A methionine sits in a loop of our target, a DUF7700 domain-containing protein from Nocardiaceae, just beyond a helix that carries two more methionines. Nearby strands and loops complete the site, and the binder is a 65-residue miniprotein with three helices. Every structure and every change in binding described here comes from computation, with nothing measured in the lab.

Target sequence: MLDDHVHPYRLGIPFDVMPVPVVPEHCVSLDAGPIRFTVESRTLTNDIMMRGLADAGMATPDPEYVASLDLDDSGMSLHVSGVADGLEYLRFDCFESEPHYHYIDHARGVNTVVRIDDVAEPDPAEWAIARMESRLPEMLEQAGASELAAVVRARWTEVEPAIAPVAELLRGNRR

Starting binder: MKTEEEKTIEFGMMLLDYLAIKYGIDISKFAPQAREVLKFLLKEYPGDPKKVLNEFAKFLKIVLF

Co-folded model of the target and the binder:
């Protein structure tokens, strides 16, 4: 009798939206054969939200609702793109809170998001680097990029040397 | 006259619309999915629109960023 509603937002399922694009001014990119690695610094604040709502001419929401929003976050994102098509296939958001990663499947037009378990993996950036070192082709396959994955396997000697400098960028001169 | 639930959905969708404009993303197919998430959250946290909106903002952060 009670509740038969569906869980429409469970992570690990595809959503019909691409994630937001990089902010080029906050990015450093390295091309490594078939792969472009891009490291981006992101900062999200509630103040940006409030300014946007006011600029859009929306009625100001109850200030208590605004104060309850928890968008404040910061961290480094690692983006993995194909050099040939310029498309992003993987993104690792190594944020202070809610670290996660994306499989971006252009053929299906979907974005599948998976949390990084920050209890088991307290350093999301190191986890992401380890995934690049050992699982990049398999993760590209999961994102629907099987042809790119095959090229990465065949040209691994061109890709692998870029991982160390990418790791330094992703660590963001730790403070 | 709008109910508190309708106001909550409206504000959540305004947040999504703002992010879409700010970051230049096409949410036309996602918007119905996001609305269903808001409806789900309203059932999970009845009478607590602040909790609903906070959970929705976390969801948008994870999906879009």
């Amino acid at each position: 009798m009670l509740d038969d509603h569906v869980h429409p937002y469970r992570l690990g399922i595809p959503f019909d939206v691409m994630p937001v694009p990089v902010v080029p001014e906050h990015c450093v990119s390295l091309d490594a054969g078939p792969i472009r690695f891009t490291v981006e610094s992101r900062t999200l604040t509630n103040d940006i939200m409030m300014r946007g709502l006011a600029d859009a001419g929306m009625a100001t929401p109850d200030p208590e609702y605004v104060a309850s929003l928890d968008l404040d976050d910061s961290g480094m994102s690692l983006h993995v793109s194909g050099v040939a098509d310029g498309l992003e296939y993987l993104r690792f958001d190594c944020f202070e809170s809610e670290p996660h990663y994306h499989y971006i499947d252009h053929a299906r037009g979907v974005n599948t998001v998976v949390r990084i378990d920050d209890v088991a993996e307290p350093d999301p950036a190191e986890w992401a680097i380890a995934r690049m070192e050992s699982r990049l082709p398999e993760m590209l396959e999961q994102a629907g990029a099987s042809e790119l994955a095959a090229v990465v396997r065949a040209r691994w000697t061109e890709v692998e040397p870029a991982i160390a400098p990418v790791a330094e960028l992703l660590r963001g001169n730790r403070r | 006259m709008k109910t508190e639930e309708e106001k909550t959905i409206e504000f959540g969708m305004m947040l999504l619309d703002y992010l879409a404009i700010k970051y230049g993303i096409d949410i036309s197919k996602f918007a119905p999915q996001a609305r269903e998430v808001l409806k789900f959250l309203l059932k999970e946290y009845p009478g607590d629109p602040k909790k609903v909106l906070n959970e929705f903002a976390k969801f948008l952060k994870i999906v879009l960023f």

At the start, the binder's first helix lies against the target's Met49, Leu53 and Met58, and its second meets the target's Phe15 and Asp16. Its third helix runs past the target's Tyr65 and Leu71 and leads into terminal residues that hydrogen-bond to the target through their backbone. All substitutions are in the binder, and each variant is built on the best design so far.

When Gln33→Met/Phe59→Leu/Leu64→Val is introduced, the predicted complex is weaker. In the second helix, methionine cannot replace the hydrogen bonds that Gln33 makes to the target's Asp16. In the third, Leu59 still touches the target's Phe15 but loses Tyr9, while Val64 keeps its backbone bond to the target's Val20. With simultaneous changes we cannot tell which loss matters, and the starting design stays.

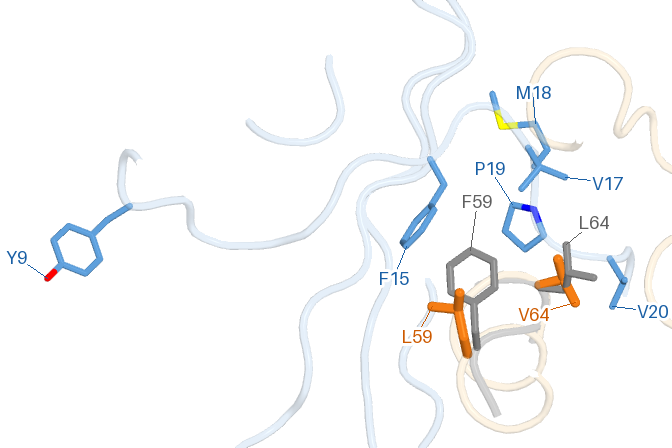
Leu64→Val and Phe59→Leu near the target's Tyr9, Phe15, Val17 and Val20, with old side chains in gray, new ones in orange and target residues in blue. Here and below, any dashes link polar atoms that lie close in one sampled model; the text follows the consensus of the predictions, so the two can differ.

Against the starting design, the Met14→Trp/Tyr18→Phe/Leu53→Ile variant wins on predicted affinity. In the first helix, Met14 touches only the target's Met58, whereas tryptophan also covers Met50, Leu53 and Pro61 and hydrogen-bonds to the backbone of Ala59. Phe18 gives up a hydrogen bond to the backbone of the target's Ile48 and lies against Met50, Gly52, Leu53, Ala56 and Met58. The binder's Ile53 adds the target's Leu69 to an existing contact with Tyr65. Flexible methionines mould well around aromatic rings, so fuller nonpolar packing is a plausible explanation. All three substitutions are carried forward.

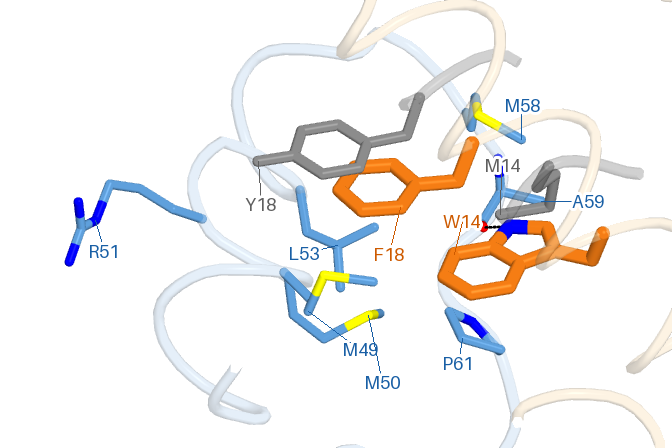
Tyr18→Phe and Met14→Trp beside the target's Met49, Met50, Leu53, Met58, Ala59 and Pro61.

Predicted affinity for the Lys7→Ser/Ile21→Glu/Ile62→Lys variant goes down. Ser7 drops a marginal contact with the target's Tyr65, and Glu21 no longer touches the target's Met58. Near the binder's C-terminus, Lys62 forms a salt bridge with the target's Glu98 but leaves Val113. Charged groups are costly to take out of water, which may be why the new ion pair does not rescue this variant.

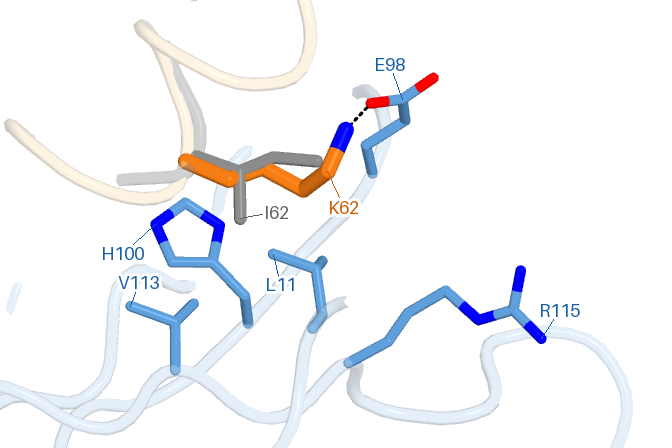
Ile62→Lys among the target's Glu98, His100 and Val113.

The Lys22→Thr/Phe30→Ser/Lys61→Arg combination compromises predicted affinity. Lys22 is long enough to hydrogen-bond to the backbone of the target's Ile48 and Arg51, while threonine only grazes Gly52. Ser30, opening the second helix, loses the ring's contact with the target's Phe15. Arg61 keeps a salt bridge to the target's Asp73 and adds one to Glu98, along with backbone hydrogen bonds, but these apparently do not offset the losses.

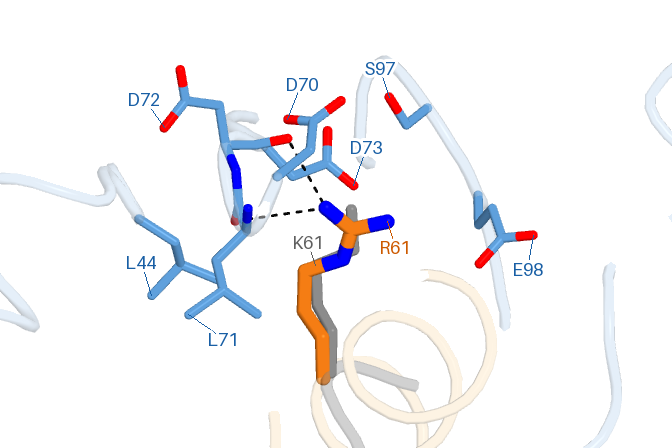
Lys61→Arg near the target's Leu44, Leu71, Asp72, Asp73 and Glu98.

After Phe11→Tyr/Leu64→Thr, the computed affinity is lower. The first helix's Phe11 sits among the target's Pro61, Tyr65, Val66 and Leu69; tyrosine gains a backbone hydrogen bond to that Tyr65 but loses Val66 and Leu69. Thr64 keeps its backbone bond but lets go of the target's Val17. Both substitutions bring a hydroxyl into nonpolar surroundings, and either could be responsible.

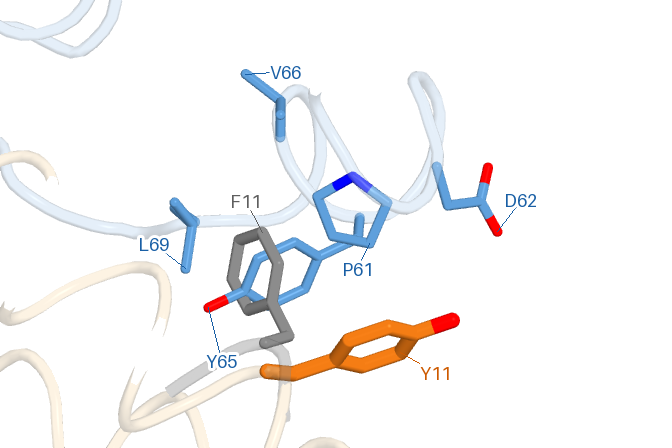
Phe11→Tyr beside the target's Pro61, Tyr65, Val66 and Leu69.

With Phe18→Tyr/Lys50→Val/Val63→Ile, the binder is predicted to hold the target about as firmly. Tyr18 keeps most of phenylalanine's packing and hydrogen-bonds to the backbone of the target's Met49, Met50 and Arg51. In the third helix, Val50 largely withdraws from the target's Ser68, while Ile63 adds Val113. A hydroxyl seems acceptable at binder position 18, perhaps because it finds partners there. The best design so far is unchanged.

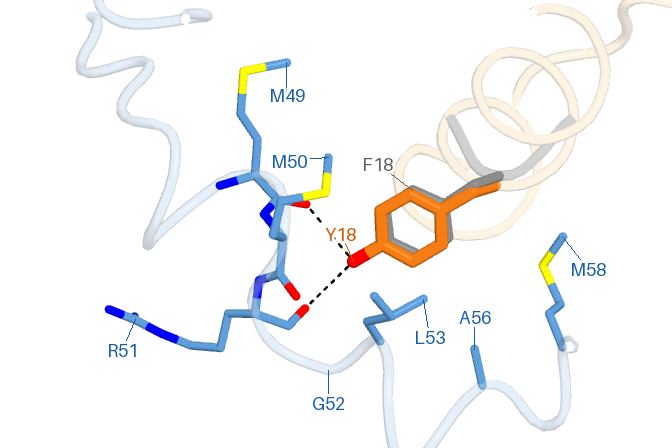
Phe18→Tyr along the target's Met49, Met50, Arg51, Leu53 and Met58.

When Phe30→Leu/Ile53→Leu is introduced, the modelled complex is weaker. Leu30 touches the same target residues as phenylalanine, Phe15 and Val17, though with a smaller, nonaromatic surface. Returning binder position 53 to leucine keeps the target's Tyr65 but gives up Leu69. Everything here stays hydrophobic, so shape is the likelier cause.

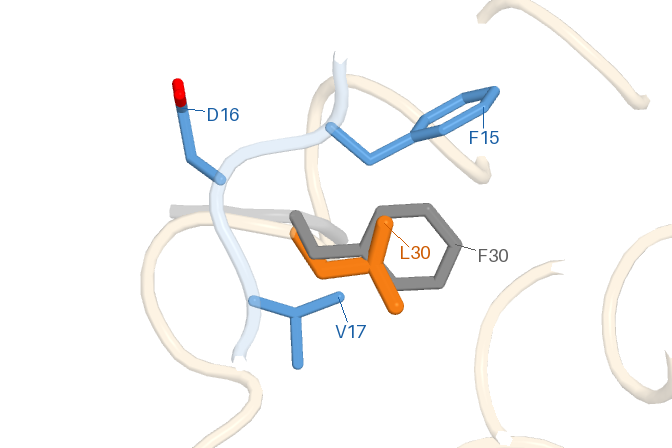
Phe30→Leu next to the target's Phe15, Asp16 and Val17.

Against the best design so far, the Phe18→Ile/Leu64→Phe variant loses on predicted affinity. Ile18 retains the target's Met50, Leu53 and Met58 but misses Gly52 and Ala56, small residues that a flat ring can approach closely. Phe64 adds packing against the target's Val20 and keeps the backbone bond, so the visible loss is mainly in the first helix.

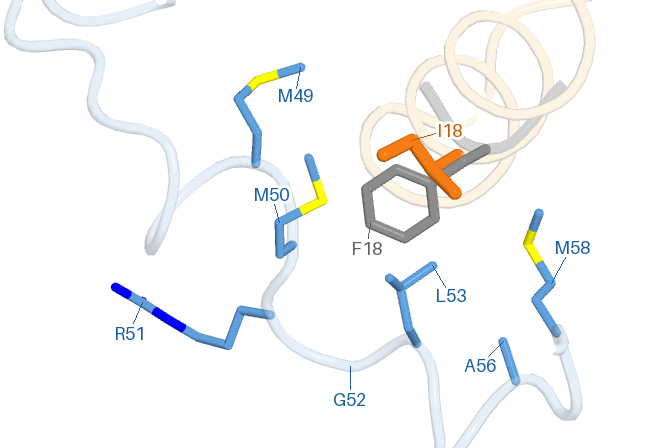
Phe18→Ile facing the target's Met50, Gly52, Leu53, Ala56 and Met58.

Predicted affinity for the Phe18→Ile/Ala57→Ile/Phe59→Gln variant goes down sharply. This time Ile18 keeps only the target's Leu53, and the binder's nearby Lys22 loses its hydrogen bonds. In the third helix, Ile57 adds the target's Leu69, but polar Gln59 leaves Phe15. Removing aromatic rings from separate parts of the interface probably compounds the damage.

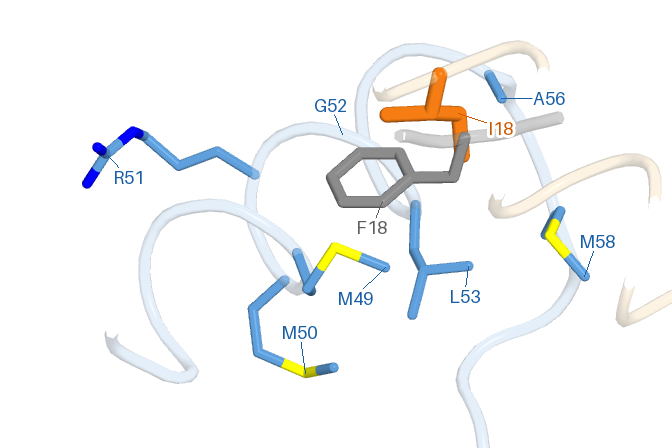
Phe18→Ile with the target's Met49, Met50, Leu53 and Met58.

The Gln33→Ala/Phe59→Tyr/Ile62→Ser combination leaves predicted affinity about the same. Ala33 abandons the target's Phe15 and Asp16, while Tyr59 keeps a ring against that Phe15 and reaches Tyr9. Ser62 trades its packing against the target's Glu98, His100 and Val113 for Leu11, yet preserves the backbone bond to His100. The side chains of Gln33 and Ile62 therefore look dispensable, unless the tyrosine is compensating. None of these changes is kept.

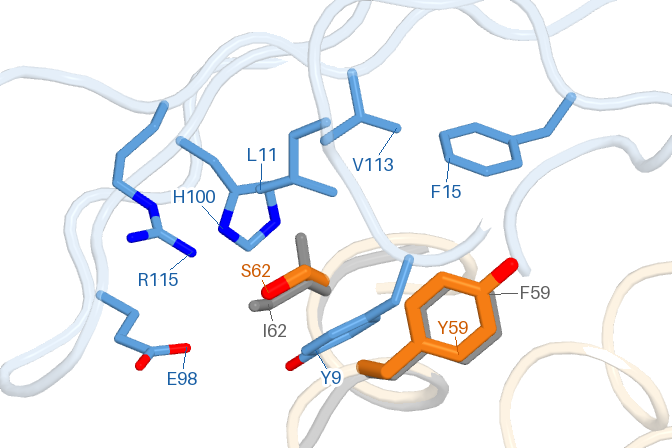
Ile62→Ser and Phe59→Tyr near the target's Tyr9, Leu11, Phe15 and His100.

After Ile25→Trp/Ile53→Ala/Phe59→Met, the expected affinity is lower. In the loop following the first helix, Trp25 exchanges the target's Val20 for Val17 and a hydrogen bond to the backbone of Met18. Ala53 is too short for the target's Tyr65 and scarcely reaches Leu69. Met59 still meets the target's Phe15, but without a ring. Lost packing in the third helix may outweigh what the tryptophan adds.

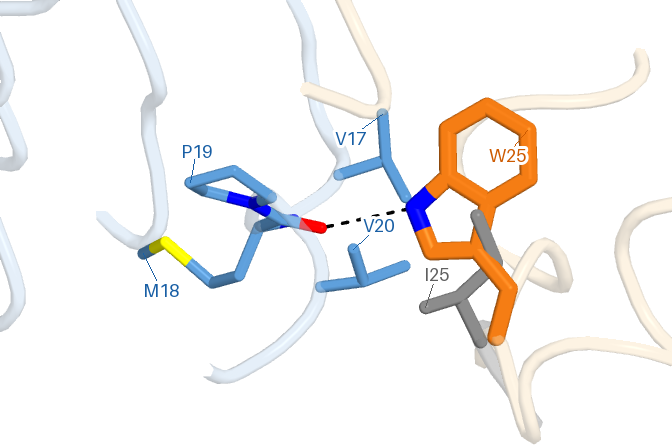
Ile25→Trp beside the target's Val17, Met18 and Val20.

With Ile27→Met/Phe65→Tyr, the binder is expected to hold the target about as firmly. Met27, in the same loop, makes fuller contact with the target's Val17. At the C-terminus, the binder's new tyrosine keeps the target's Val20, Leu44 and Met49 and the backbone bond to Arg91, losing only Arg42. A similar ring appears to do a similar job, and the best design so far stands.

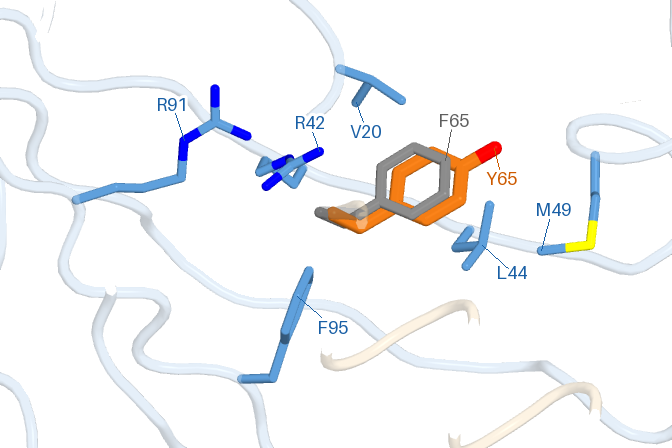
Phe65→Tyr among the target's Val20, Arg42, Leu44, Met49 and Arg91.

When Leu19→Glu/Gln33→Glu/Asn54→Thr is introduced, the predicted complex is much weaker. Glu19 loses a light contact with the target's Met49, and Glu33 places a negative charge beside the target's Asp16. In the third helix, Thr54 fails to reproduce asparagine's hydrogen bonds to the backbone of the target's Ser68 and Asp70. Since alanine is tolerated at binder position 33, any harm there probably comes from repulsion more than from losing glutamine.

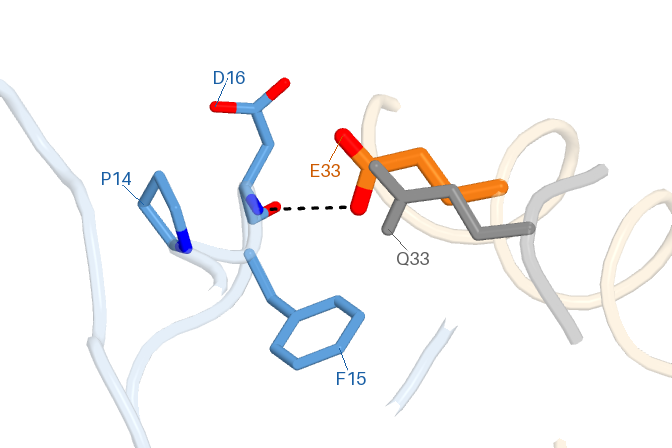
Gln33→Glu next to the target's Pro14, Phe15 and Asp16.

Against the best design so far, the Thr8→Val/Lys61→Val variant wins on predicted affinity. Binder position 8 only brushes the target's Tyr65, before and after. Val61 gives up lysine's contact with the target's Leu44 and its salt bridge to Asp73, and rests against Leu71 instead. A compact nonpolar group may suit this spot better than a long charged one, which would fit the arginine variant too, although the contacts do not settle which valine helps. Both are carried forward.

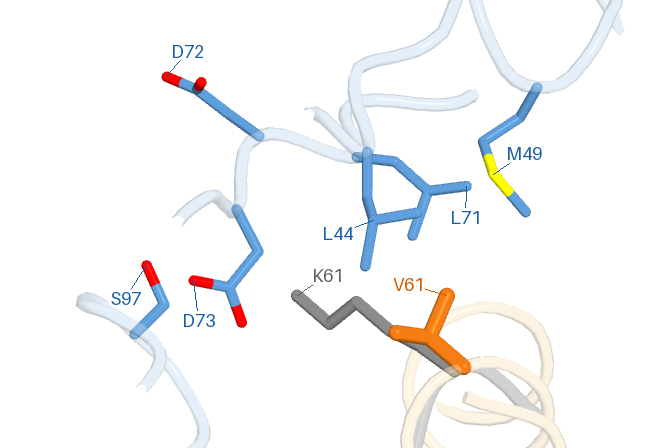
Lys61→Val near the target's Leu44, Leu71 and Asp73.

Predicted affinity for the Ile21→Gln/Glu44→Lys/Lys58→Arg variant stays about the same. Gln21 swaps packing against the target's Met58 for a hydrogen bond to the backbone of Ala56. Lys44, in the second helix, hardly reaches the target's Asp4, and Arg58, in the third, forms a salt bridge with the target's Asp70. Water competes for such polar partners, which may explain the lack of gain, and the variant is set aside.

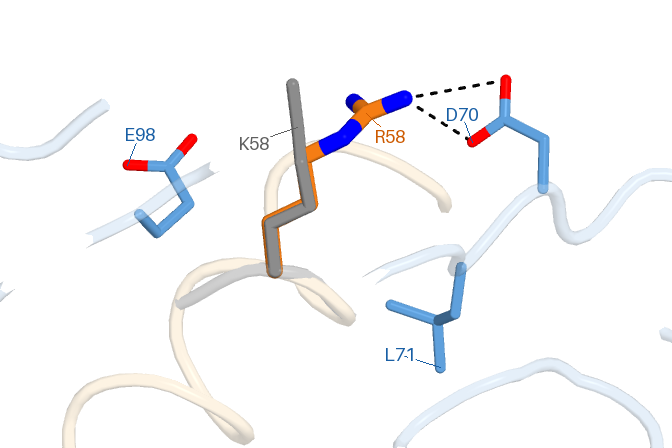
Lys58→Arg beside the target's Asp70, Leu71 and Glu98.

The Glu4→Met/Leu15→Ala/Phe30→His combination severely compromises predicted affinity. Met4 loses a hydrogen bond to the target's Tyr65, and Ala15 loses a faint contact with the target's Met50. His30 hydrogen-bonds to the target's Asp16 but leaves Phe15. The binder's Phe18 also slips off the target's Gly52 and Ala56, hinting that the smaller residue at position 15 may unsettle the first helix.

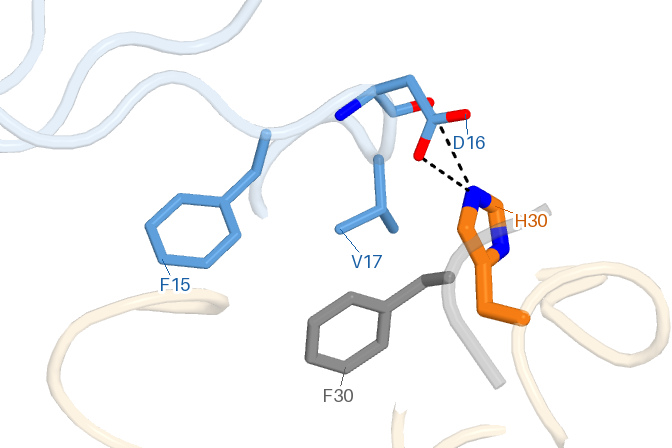
Phe30→His facing the target's Phe15, Asp16 and Val17.

After Leu19→His/Ile62→Val/Phe65→Trp, the modelled affinity is lower. His19 loosens the contact with the target's Met49, while Val62 keeps isoleucine's partners and adds Leu11 and Val113. The larger terminal ring reaches the target's Phe95 but leaves Met49. With the binder's Trp14 and Phe18 also losing the target's Met50, poorer packing along the methionine-bearing helix is a plausible cause.

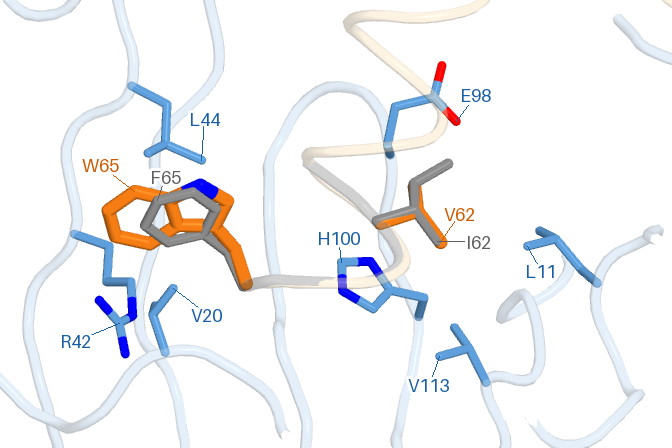
Phe65→Trp and Ile62→Val near the target's Val20, Arg42, Leu44, His100 and Val113.

With Trp14→Ala/Ile62→Ser/Phe65→Arg, the binder is predicted to hold the target far less firmly. Ala14 retains only a trace of contact with the target's Met58. Arg65 forms a salt bridge to the target's Asp73, but loses Val20 and Met49 and sits close to the like charge of Arg42. Ser62 keeps its backbone bond and is tolerated in an earlier variant, so suspicion falls on the two missing rings.

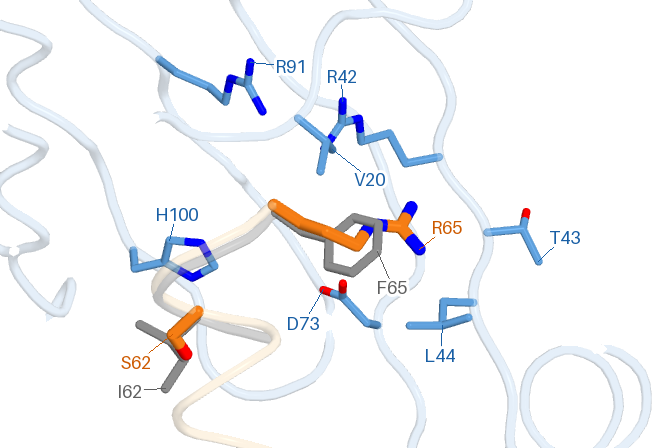
Phe65→Arg and Ile62→Ser among the target's Val20, Arg42, Leu44, Asp73 and His100.

When Tyr23→Lys/Ile62→Trp/Phe65→Ile is introduced, the computed complex is much weaker. Lys23, at the end of the first helix, still touches the target's Val20. Trp62 exchanges the target's Glu98 for Arg115, and Ile65 gains Phe95 but loses Val20, Leu44 and Met49. The backbone bonds from binder positions 62 and 65 survive, suggesting that they are not enough without well-fitting side chains.

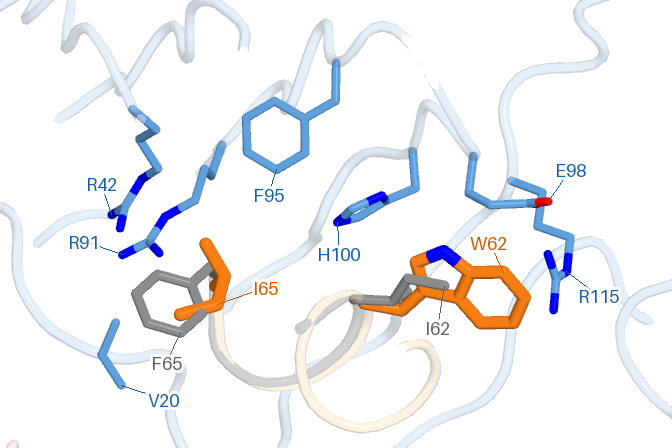
Phe65→Ile and Ile62→Trp near the target's Val20, Arg42, Phe95, His100 and Arg115.

The best design overall is the starting binder with Thr8→Val/Met14→Trp/Tyr18→Phe/Leu53→Ile/Lys61→Val. It is predicted to bind better than the start, and its interface is modelled with confidence.

Final binder: MKTEEEKVIEFGMWLLDFLAIKYGIDISKFAPQAREVLKFLLKEYPGDPKKVINEFAKFLVIVLF

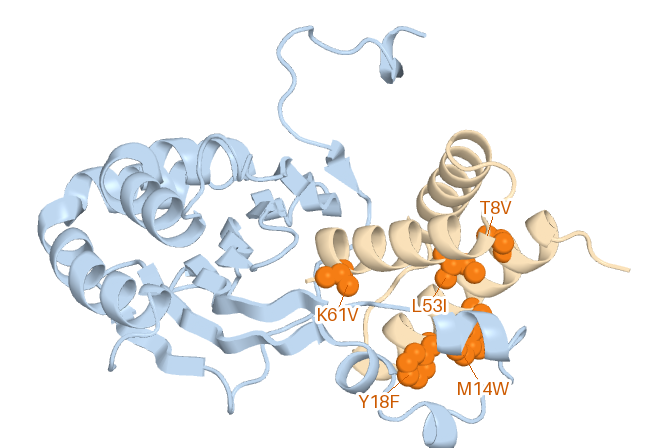
The whole final complex, with the target in pale blue, the binder in pale orange and the side chains that differ from the start as orange spheres.

What does this target want from a binder? Remembering that no substitution is tested alone, the predictions favor aromatic rings along the first helix: Phe11 against the target's Pro61, Val66 and Leu69, and Trp14 with phenylalanine or tyrosine at position 18 over the target's Met50, Leu53 and Met58. They also favor Phe30 and a phenylalanine or tyrosine at binder position 59 against the target's Phe15. The binder's last residue does best as phenylalanine or tyrosine, touching the target's Val20, Leu44 and Met49.

Between these rings, the predictions favor aliphatic side chains at binder positions 19, 53, 61 and 64, with Val61 facing the target's Leu71. The binder's Lys22, Asn54 and last four residues supply hydrogen bonds to the target that are worth preserving. The changes to avoid are shrinking the rings, placing an acid beside the target's Asp16 or a base beside its Arg42, and giving up nonpolar packing for a salt bridge, since no variant here that adds one is predicted to bind more tightly.